A phenylalanine flanked by leucines marks the site on our target, an ATPase from Chitinophaga. It belongs to a greasy patch of helical surface with acidic residues around the rim, and a 63-residue minibinder is modelled against it. Every structure here is predicted, and every verdict on binding is computed from those models rather than measured.

Target sequence: MHPQKIITNTEGKIMEPTSYDLALEAICIKGKEIYGPGYKITSETEPVILKLLTWFLLDEARAAKEGISLNKGILLAGPIGCGKSALMRIFRSLASEVLPFAMISCDQVSLDFAKHGAVAIEQLTTRSFSVNDRPLARCFENLGHEGNLSHYGDKTDLMRMILSVRYDLFIKYGMLTHITTNLDPAEIEERYGYRIRSCMREMFNIIAFPASSPDLRK

Starting binder: SVSDLLDPDVEYTDEELAIAEDAYAALVRTFGEAGVANPLNRDFLRSVMELHVRAVVERNARR

The predicted pose of the binder on its target:
Amino acid sequence: MHPQKIITNTEGKIMEPTSYDLALEAICIKGKEIYGPGYKITSETEPVILKLLTWFLLDEARAAKEGISLNKGILLAGPIGCGKSALMRIFRSLASEVLPFAMISCDQVSLDFAKHGAVAIEQLTTRSFSVNDRPLARCFENLGHEGNLSHYGDKTDLMRMILSVRYDLFIKYGMLTHITTNLDPAEIEERYGYRIRSCMREMFNIIAFPASSPDLRK
Amino acid sequence: SVSDLLDPDVEYTDEELAIAEDAYAALVRTFGEAGVANPLNRDFLRSVMELHVRAVVERNARR
Repeated sequence: MHPQKIITNTEGKIMEPTSYDLALEAICIKGKEIYGPGYKITSETEPVILKLLTWFLLDEARAAKEGISLNKGILLAGPIGCGKSALMRIFRSLASEVLPFAMISCDQVSLDFAKHGAVAIEQLTTRSFSVNDRPLARCFENLGHEGNLSHYGDKTDLMRMILSVRYDLFIKYGMLTHITTNLDPAEIEERYGYRIRSCMREMFNIIAFPASSPDLRK
Repeated sequence: SVSDLLDPDVEYTDEELAIAEDAYAALVRTFGEAGVANPLNRDFLRSVMELHVRAVVERNARR
């Protein structure tokens, strides 16, 4: 069949909304409930939200077209202040029973380690299973939080270890990991090393906000 | 059916049910009957349905 022209008003009626229009409406409504009436889906955020919707709605056909694997976690990348973690919280609230994931900042990981030592790391890695032995999905927020490439040996070493162990558990059991970060791939490799960057390529769908946000790169 | 995406503990008005049927038809057009019935999607699709029904009722009430 040849490419089709856009079908317009063949019956004299306005086209009905699509399921993605309904899903975008739900995101906007939930965003306003969580973050206030000023929350809006913008031209910069809508493409990102559509890719996340493809993943969370388990849309196999669209995922294949967009190069999204429904068997990998999400790495949501973008500049500081673009709303990465807020968006992940909105999606978590809509999918809390079937696709649950806990969220923890990379800074909080360090605080938990200071309090509980290795037990805190084990809870995020080798013990990250439900009482029914299902692997628990987790989102680590603000990977490389000090984003200016300052070296925090303990924080960097902790997240390197956590990601390495969770990669093994992803391979063995399908354990999903999500990340929000303002780092680009070169910054990730510089900070965490080639091996971790390689693991992350296998673990994640990379979904990025446009670099065209108002922040200047001068 | 549409009832699979509605809260069984809620009594819906005829207006709400009509709105839900239209939204359900849109979901079926995109995902097919099998996709809408997928239990892995159900939590998300129920949330979409409930928020849509609420939004349309509120919009209609403002008129």

The binder's third helix lies along the site, presenting F44, V48 and L51 to the target's nonpolar side chains, which include that phenylalanine, F56. The loop just before this helix runs past target L57 and L58, while the first helix meets the target around S19. Each round makes one change to the parent, meaning the best design so far.

## Round 1: L51R

The bottom line on L51R is far poorer predicted binding. In the parent, L51 on the third helix rests against target A26 and I29. With arginine there, the binder no longer settles into a pose we can trust, so there are no new contacts to read. The likely trouble is that a charged group has been pushed onto a nonpolar surface that leucine covers comfortably.

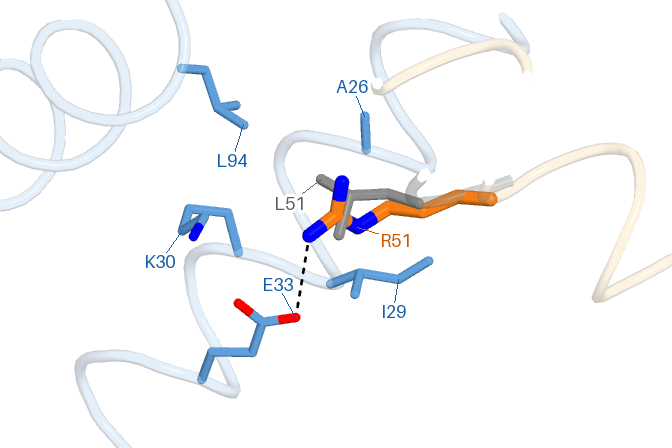
L51R beside target A26, I29, K30, E33 and L94, with the old side chain gray, the new one orange and the target's residues blue. Throughout, dashed lines are the polar contacts of just the one model drawn; the text counts only contacts that most of the models share.

## Round 2: V48I

As long as V48I is included, the binder is predicted to outbind the parent. V48, about a turn earlier on the same helix, touches target L22, A23 and A26. Isoleucine keeps L22 and A23, although A26 drops away in this model. Elsewhere, binder R29 gains a hydrogen bond to the backbone of target P17, and binder S47 eases off target L94. The contacts alone don't explain the gain, but an extra methylene may fill the space beside the small alanines more snugly. V48I is carried forward.

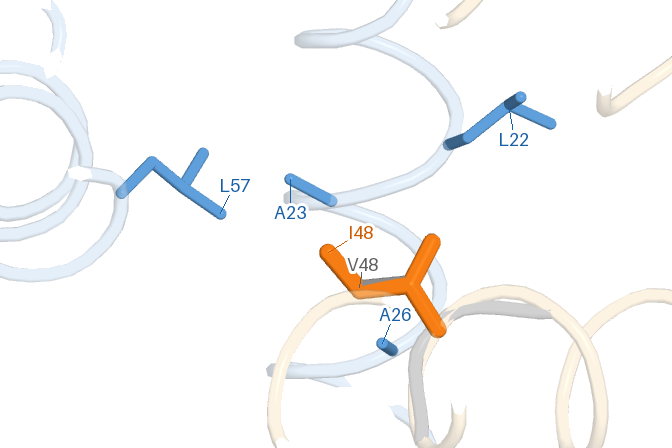
V48I with target L22, A23, A26 and L57.

## Round 3: N60F

If we introduce N60F, what we expect to see is looser binding. Position 60 is near the end of the third helix, and neither asparagine nor phenylalanine makes a lasting contact with the target. The interface therefore offers no explanation. An aromatic ring with nothing to bury itself against may simply be a liability.

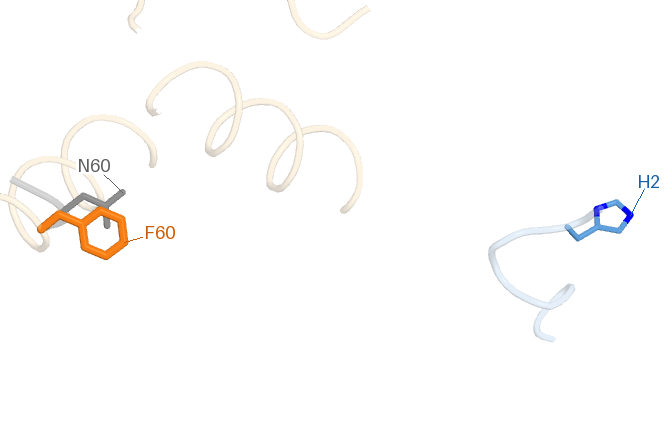
N60F with target H2.

## Round 4: R63K

R63K gives no real change in computed binding. This is the binder's last residue, and it has no consistent hold on the target as either arginine or lysine. Binder S47 settles back against target L94, with no evident benefit. We keep the parent.

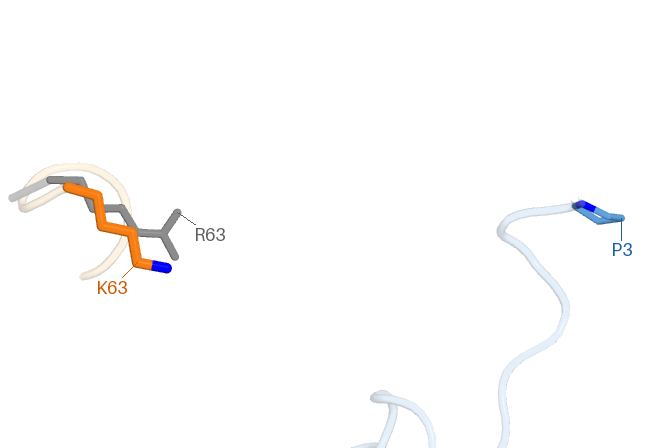
R63K with target P3.

## Round 5: R63E

As a variant of the parent, R63E is modelled as about an equally effective binder. Reversing the charge is a more searching test than swapping one base for another, yet glutamate also finds no regular partner. The two rounds together suggest that the target is indifferent to the charge on this tail.

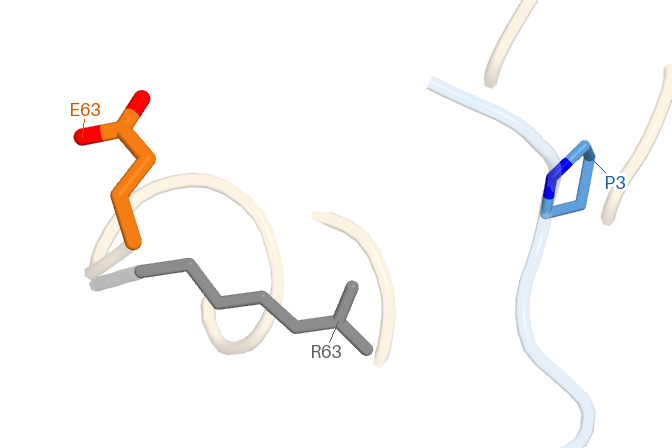
R63E with target P3.

## Round 6: D43T

For D43T, the bottom line is that predicted binding is essentially unaffected. D43, at the start of the third helix, lies against target E97 and V98. Threonine touches A95 and E97 instead and hydrogen bonds to E97. Removing an acid from beside another acid looks attractive, but this edge of the site is probably wet enough that the exchange matters little. The aspartate stays.

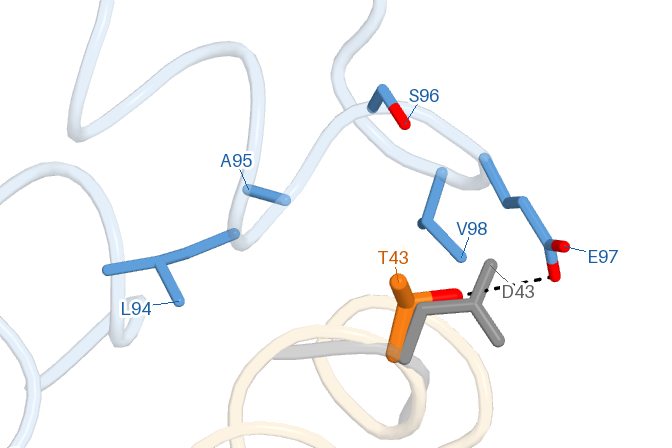
D43T with the target stretch from L94 to V98.

## Round 7: R54G

With R54G included, the binder is expected to track the parent closely. R54 reaches from the third helix to form a salt bridge with target E33, which glycine cannot replace. The backbone hydrogen bonds from binder A26 and L27 to target S19 disappear too. Apparently neither feature carries much weight. That is common for exposed salt bridges, whose partners are nearly as well off in water.

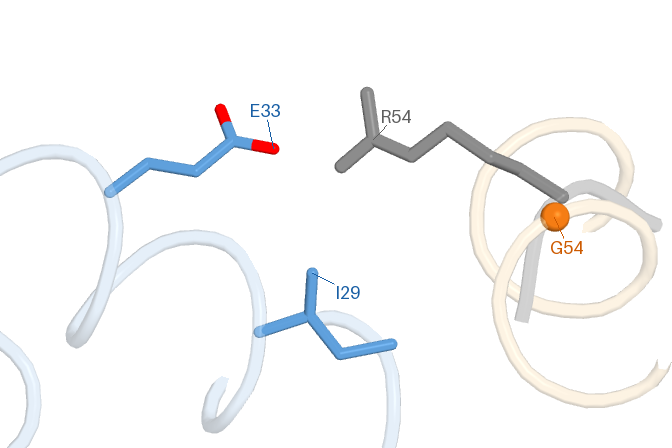
R54G with target I29 and E33.

## Round 8: F44W

Introduce F44W, and what the prediction shows is much looser binding. F44, on the third helix, sits in the hydrophobic pocket formed by target L53, F56, L57, F91, L94 and A95. Tryptophan retains those neighbours and reaches target I27 as well. Meanwhile, the binder's first helix loses its hydrogen bonds from A26 and L27 to target S19 and from R29 to target P17.

The S19 bonds went without penalty in the previous round, so they are unlikely to be the whole story. My reading is that the indole is too large for the pocket and disturbs the seating of the binder. Touching more of the target need not mean fitting it better.

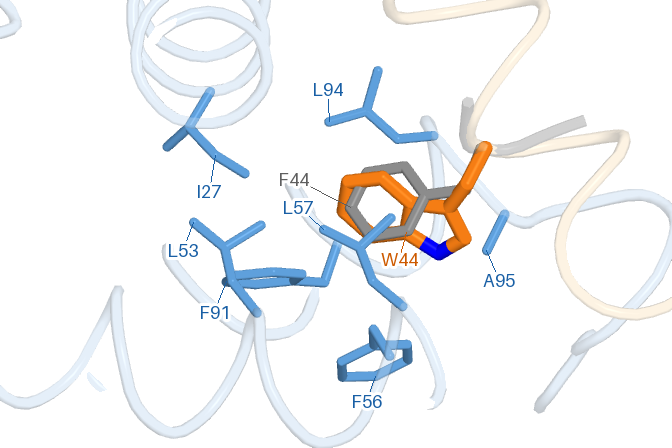
F44W among target I27, L53, F56, L57, F91, L94 and A95.

## Round 9: H52R

H52R makes a far worse binder in the prediction. H52, on the third helix, lies against target L22 and E25 and hydrogen bonds to E25. Arginine keeps both neighbours and turns that bond into a salt bridge, which on paper looks favourable.

The first helix also shifts its contacts. Binder T30 gains a hydrogen bond to the backbone of target S19, while binder L27 comes away from S19 and binder R29 loses its bond to target P17. The longer side chain may be awkward for this particular parent, but the local contacts don't account for so large a drop.

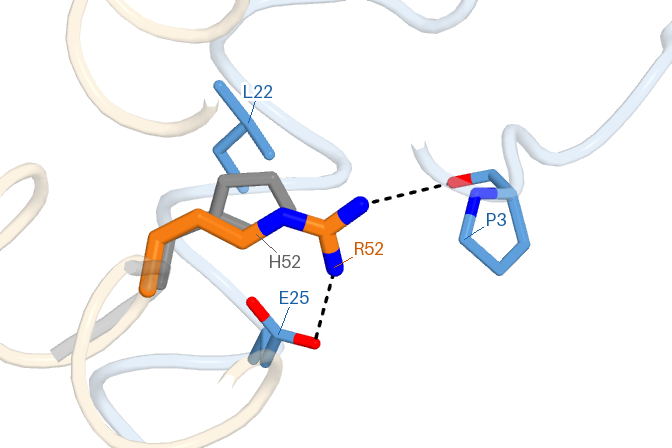
H52R with target P3, L22 and E25.

## Round 10: I48Y

Set against the parent, I48Y is predicted to be a much weaker binder. I48 fits against target L22 and A23, whereas the tyrosine variant cannot be placed on the target with any certainty. Since valine works and isoleucine does better, I infer that there is room here for slightly more aliphatic bulk, but not for a long, rigid ring tipped with a hydroxyl.

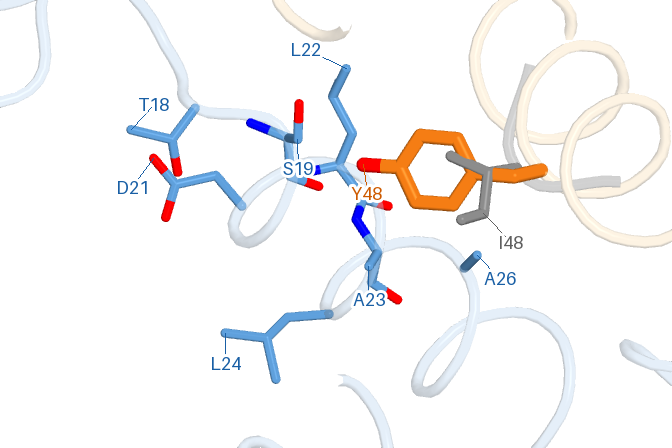
I48Y laid onto the parent's pose, with target residues including S19, L22, A23 and A26.

## Round 11: S47N

The bottom line on S47N is improved binding in the model. In the parent, S47 on the third helix only grazes target L94. Asparagine lies properly against that leucine and hydrogen bonds to its backbone. Serine made such a bond in the starting design, so the longer amide plausibly recovers an interaction that had slipped to the limit of serine's reach. S47N joins V48I in the parent.

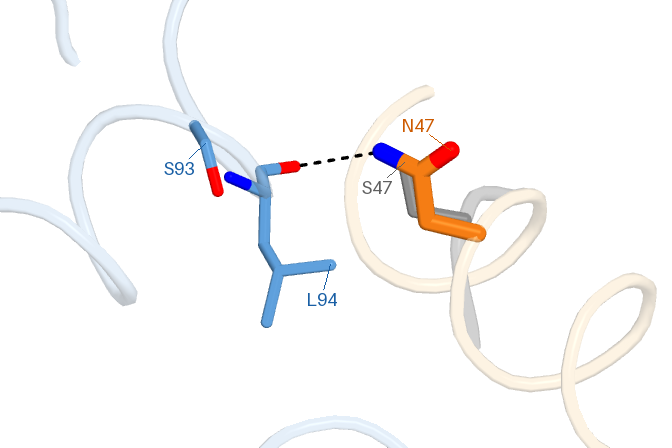
S47N with target S93 and L94.

## Round 12: N47Y

As long as N47Y is present, the binder is expected to fall far short of the parent. Tyrosine still touches target L94, but the backbone hydrogen bond is gone, and a new contact between binder T30 and target Y20 does not compensate. Serine was serviceable with hardly any contact, so the missing bond is probably only part of the cost. The ring's bulk is the other suspect.

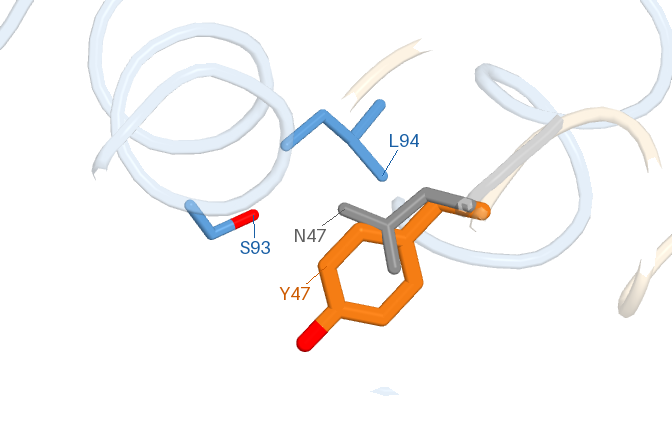
N47Y with target S93 and L94.

## Round 13: A18G

If we make A18G, what we should see, by the model, is steady binding. A18 is on the first helix, and neither it nor the glycine engages the target in any sustained way. Glycine usually costs a helix some stability, but no such cost shows in this comparison. The parent keeps its alanine.

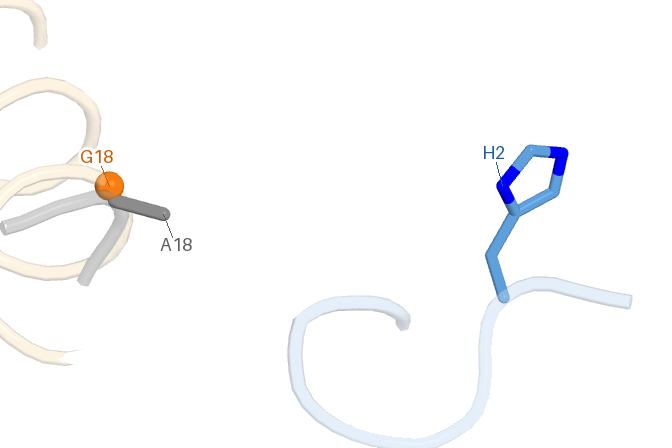
A18G with target H2.

## Round 14: F44L

F44L yields a worse binder, as computed. Leucine still reaches target F56, L57 and L94, but gives up L53, F91 and A95. There are gains around the rim: binder N41 leans on target L57, and binder D43 touches target A95 and hydrogen bonds to the backbone of S96. These seem not to make up for an underfilled pocket. With tryptophan apparently too big and leucine too small, phenylalanine is the best fit of the three.

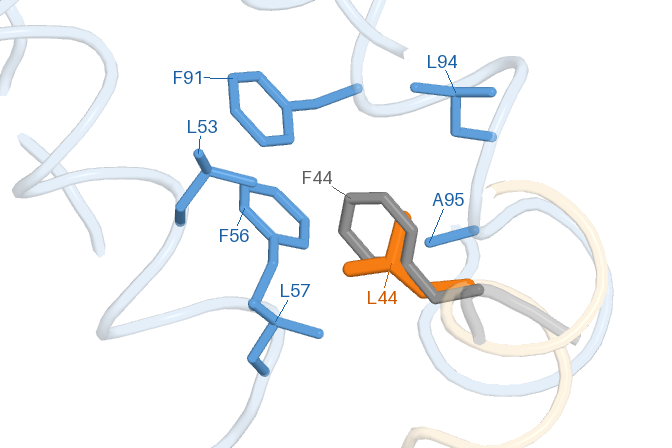
F44L among target L53, F56, L57, F91, L94 and A95.

## Round 15: N41R

As a variant of the parent, N41R is a stronger binder in the prediction. N41, in the loop leading into the third helix, hydrogen bonds to the backbone of target L57. Arginine bonds to the backbones of both L57 and L58 and also lies against L57.

These residues sit where a target helix ends, and exposed carbonyls at such a spot are natural partners for a guanidinium group, which probably explains the gain. Binder A26 and L27 lose their backbone bonds to target S19, again suggesting that those are dispensable. N41R is carried forward.

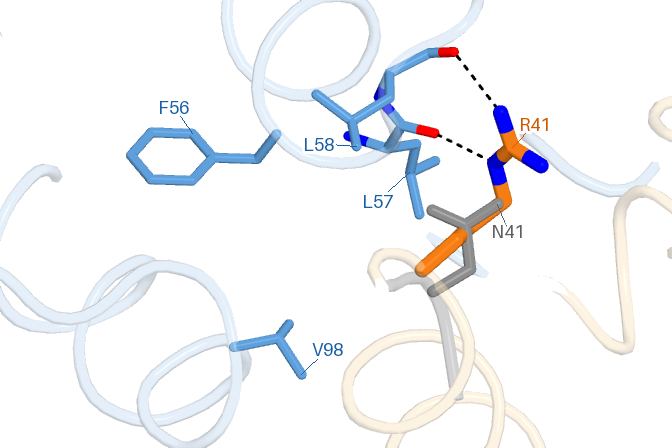
N41R with target F56, L57, L58 and V98.

## Round 16: H52R

The bottom line on H52R, now in a parent carrying N41R/S47N, is predicted binding that is about unaffected. Arginine again touches target L22 and replaces histidine's hydrogen bond to target E25 with a salt bridge, though it no longer lies closely against E25. This time the first helix keeps its contacts.

The added grip at positions 41 and 47 may let the binder tolerate what was so costly in round 9, though we cannot separate their contributions. In neither setting does the salt bridge bring an advantage, and histidine stays.

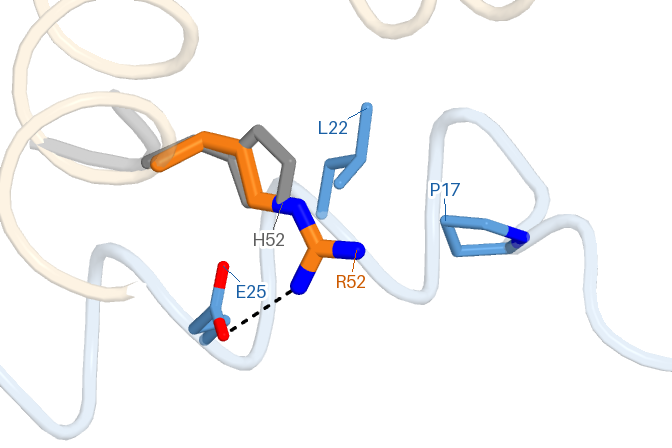
H52R with target P17, L22 and E25.

## What this target wants

The best design overall carries N41R/S47N/V48I. It is predicted to bind far better than the starting design, and its interface is modelled with confidence.

Final binder: SVSDLLDPDVEYTDEELAIAEDAYAALVRTFGEAGVANPLRRDFLRNIMELHVRAVVERNARR

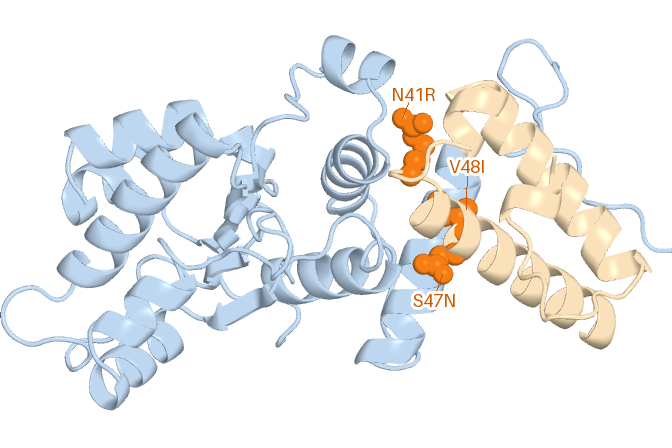
The whole final complex, with the target pale blue, the binder pale orange and the side chains that differ from the start as orange spheres.

The predictions favor a carefully sized hydrophobic stripe along the binder's third helix. Position 44 wants phenylalanine in the pocket around target F56, L57, F91 and L94. Position 48 does best with isoleucine against target L22, A23 and A26, and leucine at 51 covers target A26 and I29.

Beside that stripe, they favor polar side chains that reach the target's backbone: arginine at 41 for L57 and L58, and asparagine at 47 for L94. Histidine at 52, against target L22 and E25, is the safer choice over arginine. Binder L27, R29, T30, F31 and L40 also contact the target, but their importance is untested.

The changes to avoid, on these predictions, are larger aromatics at 44, 47 or 48, shrinking 44 to leucine, arginine at 51 and phenylalanine at 60. Positions 18, 43, 54 and 63 tolerate the changes tried, and salt bridges to the target's acidic rim at E25 and E33 appear to offer little.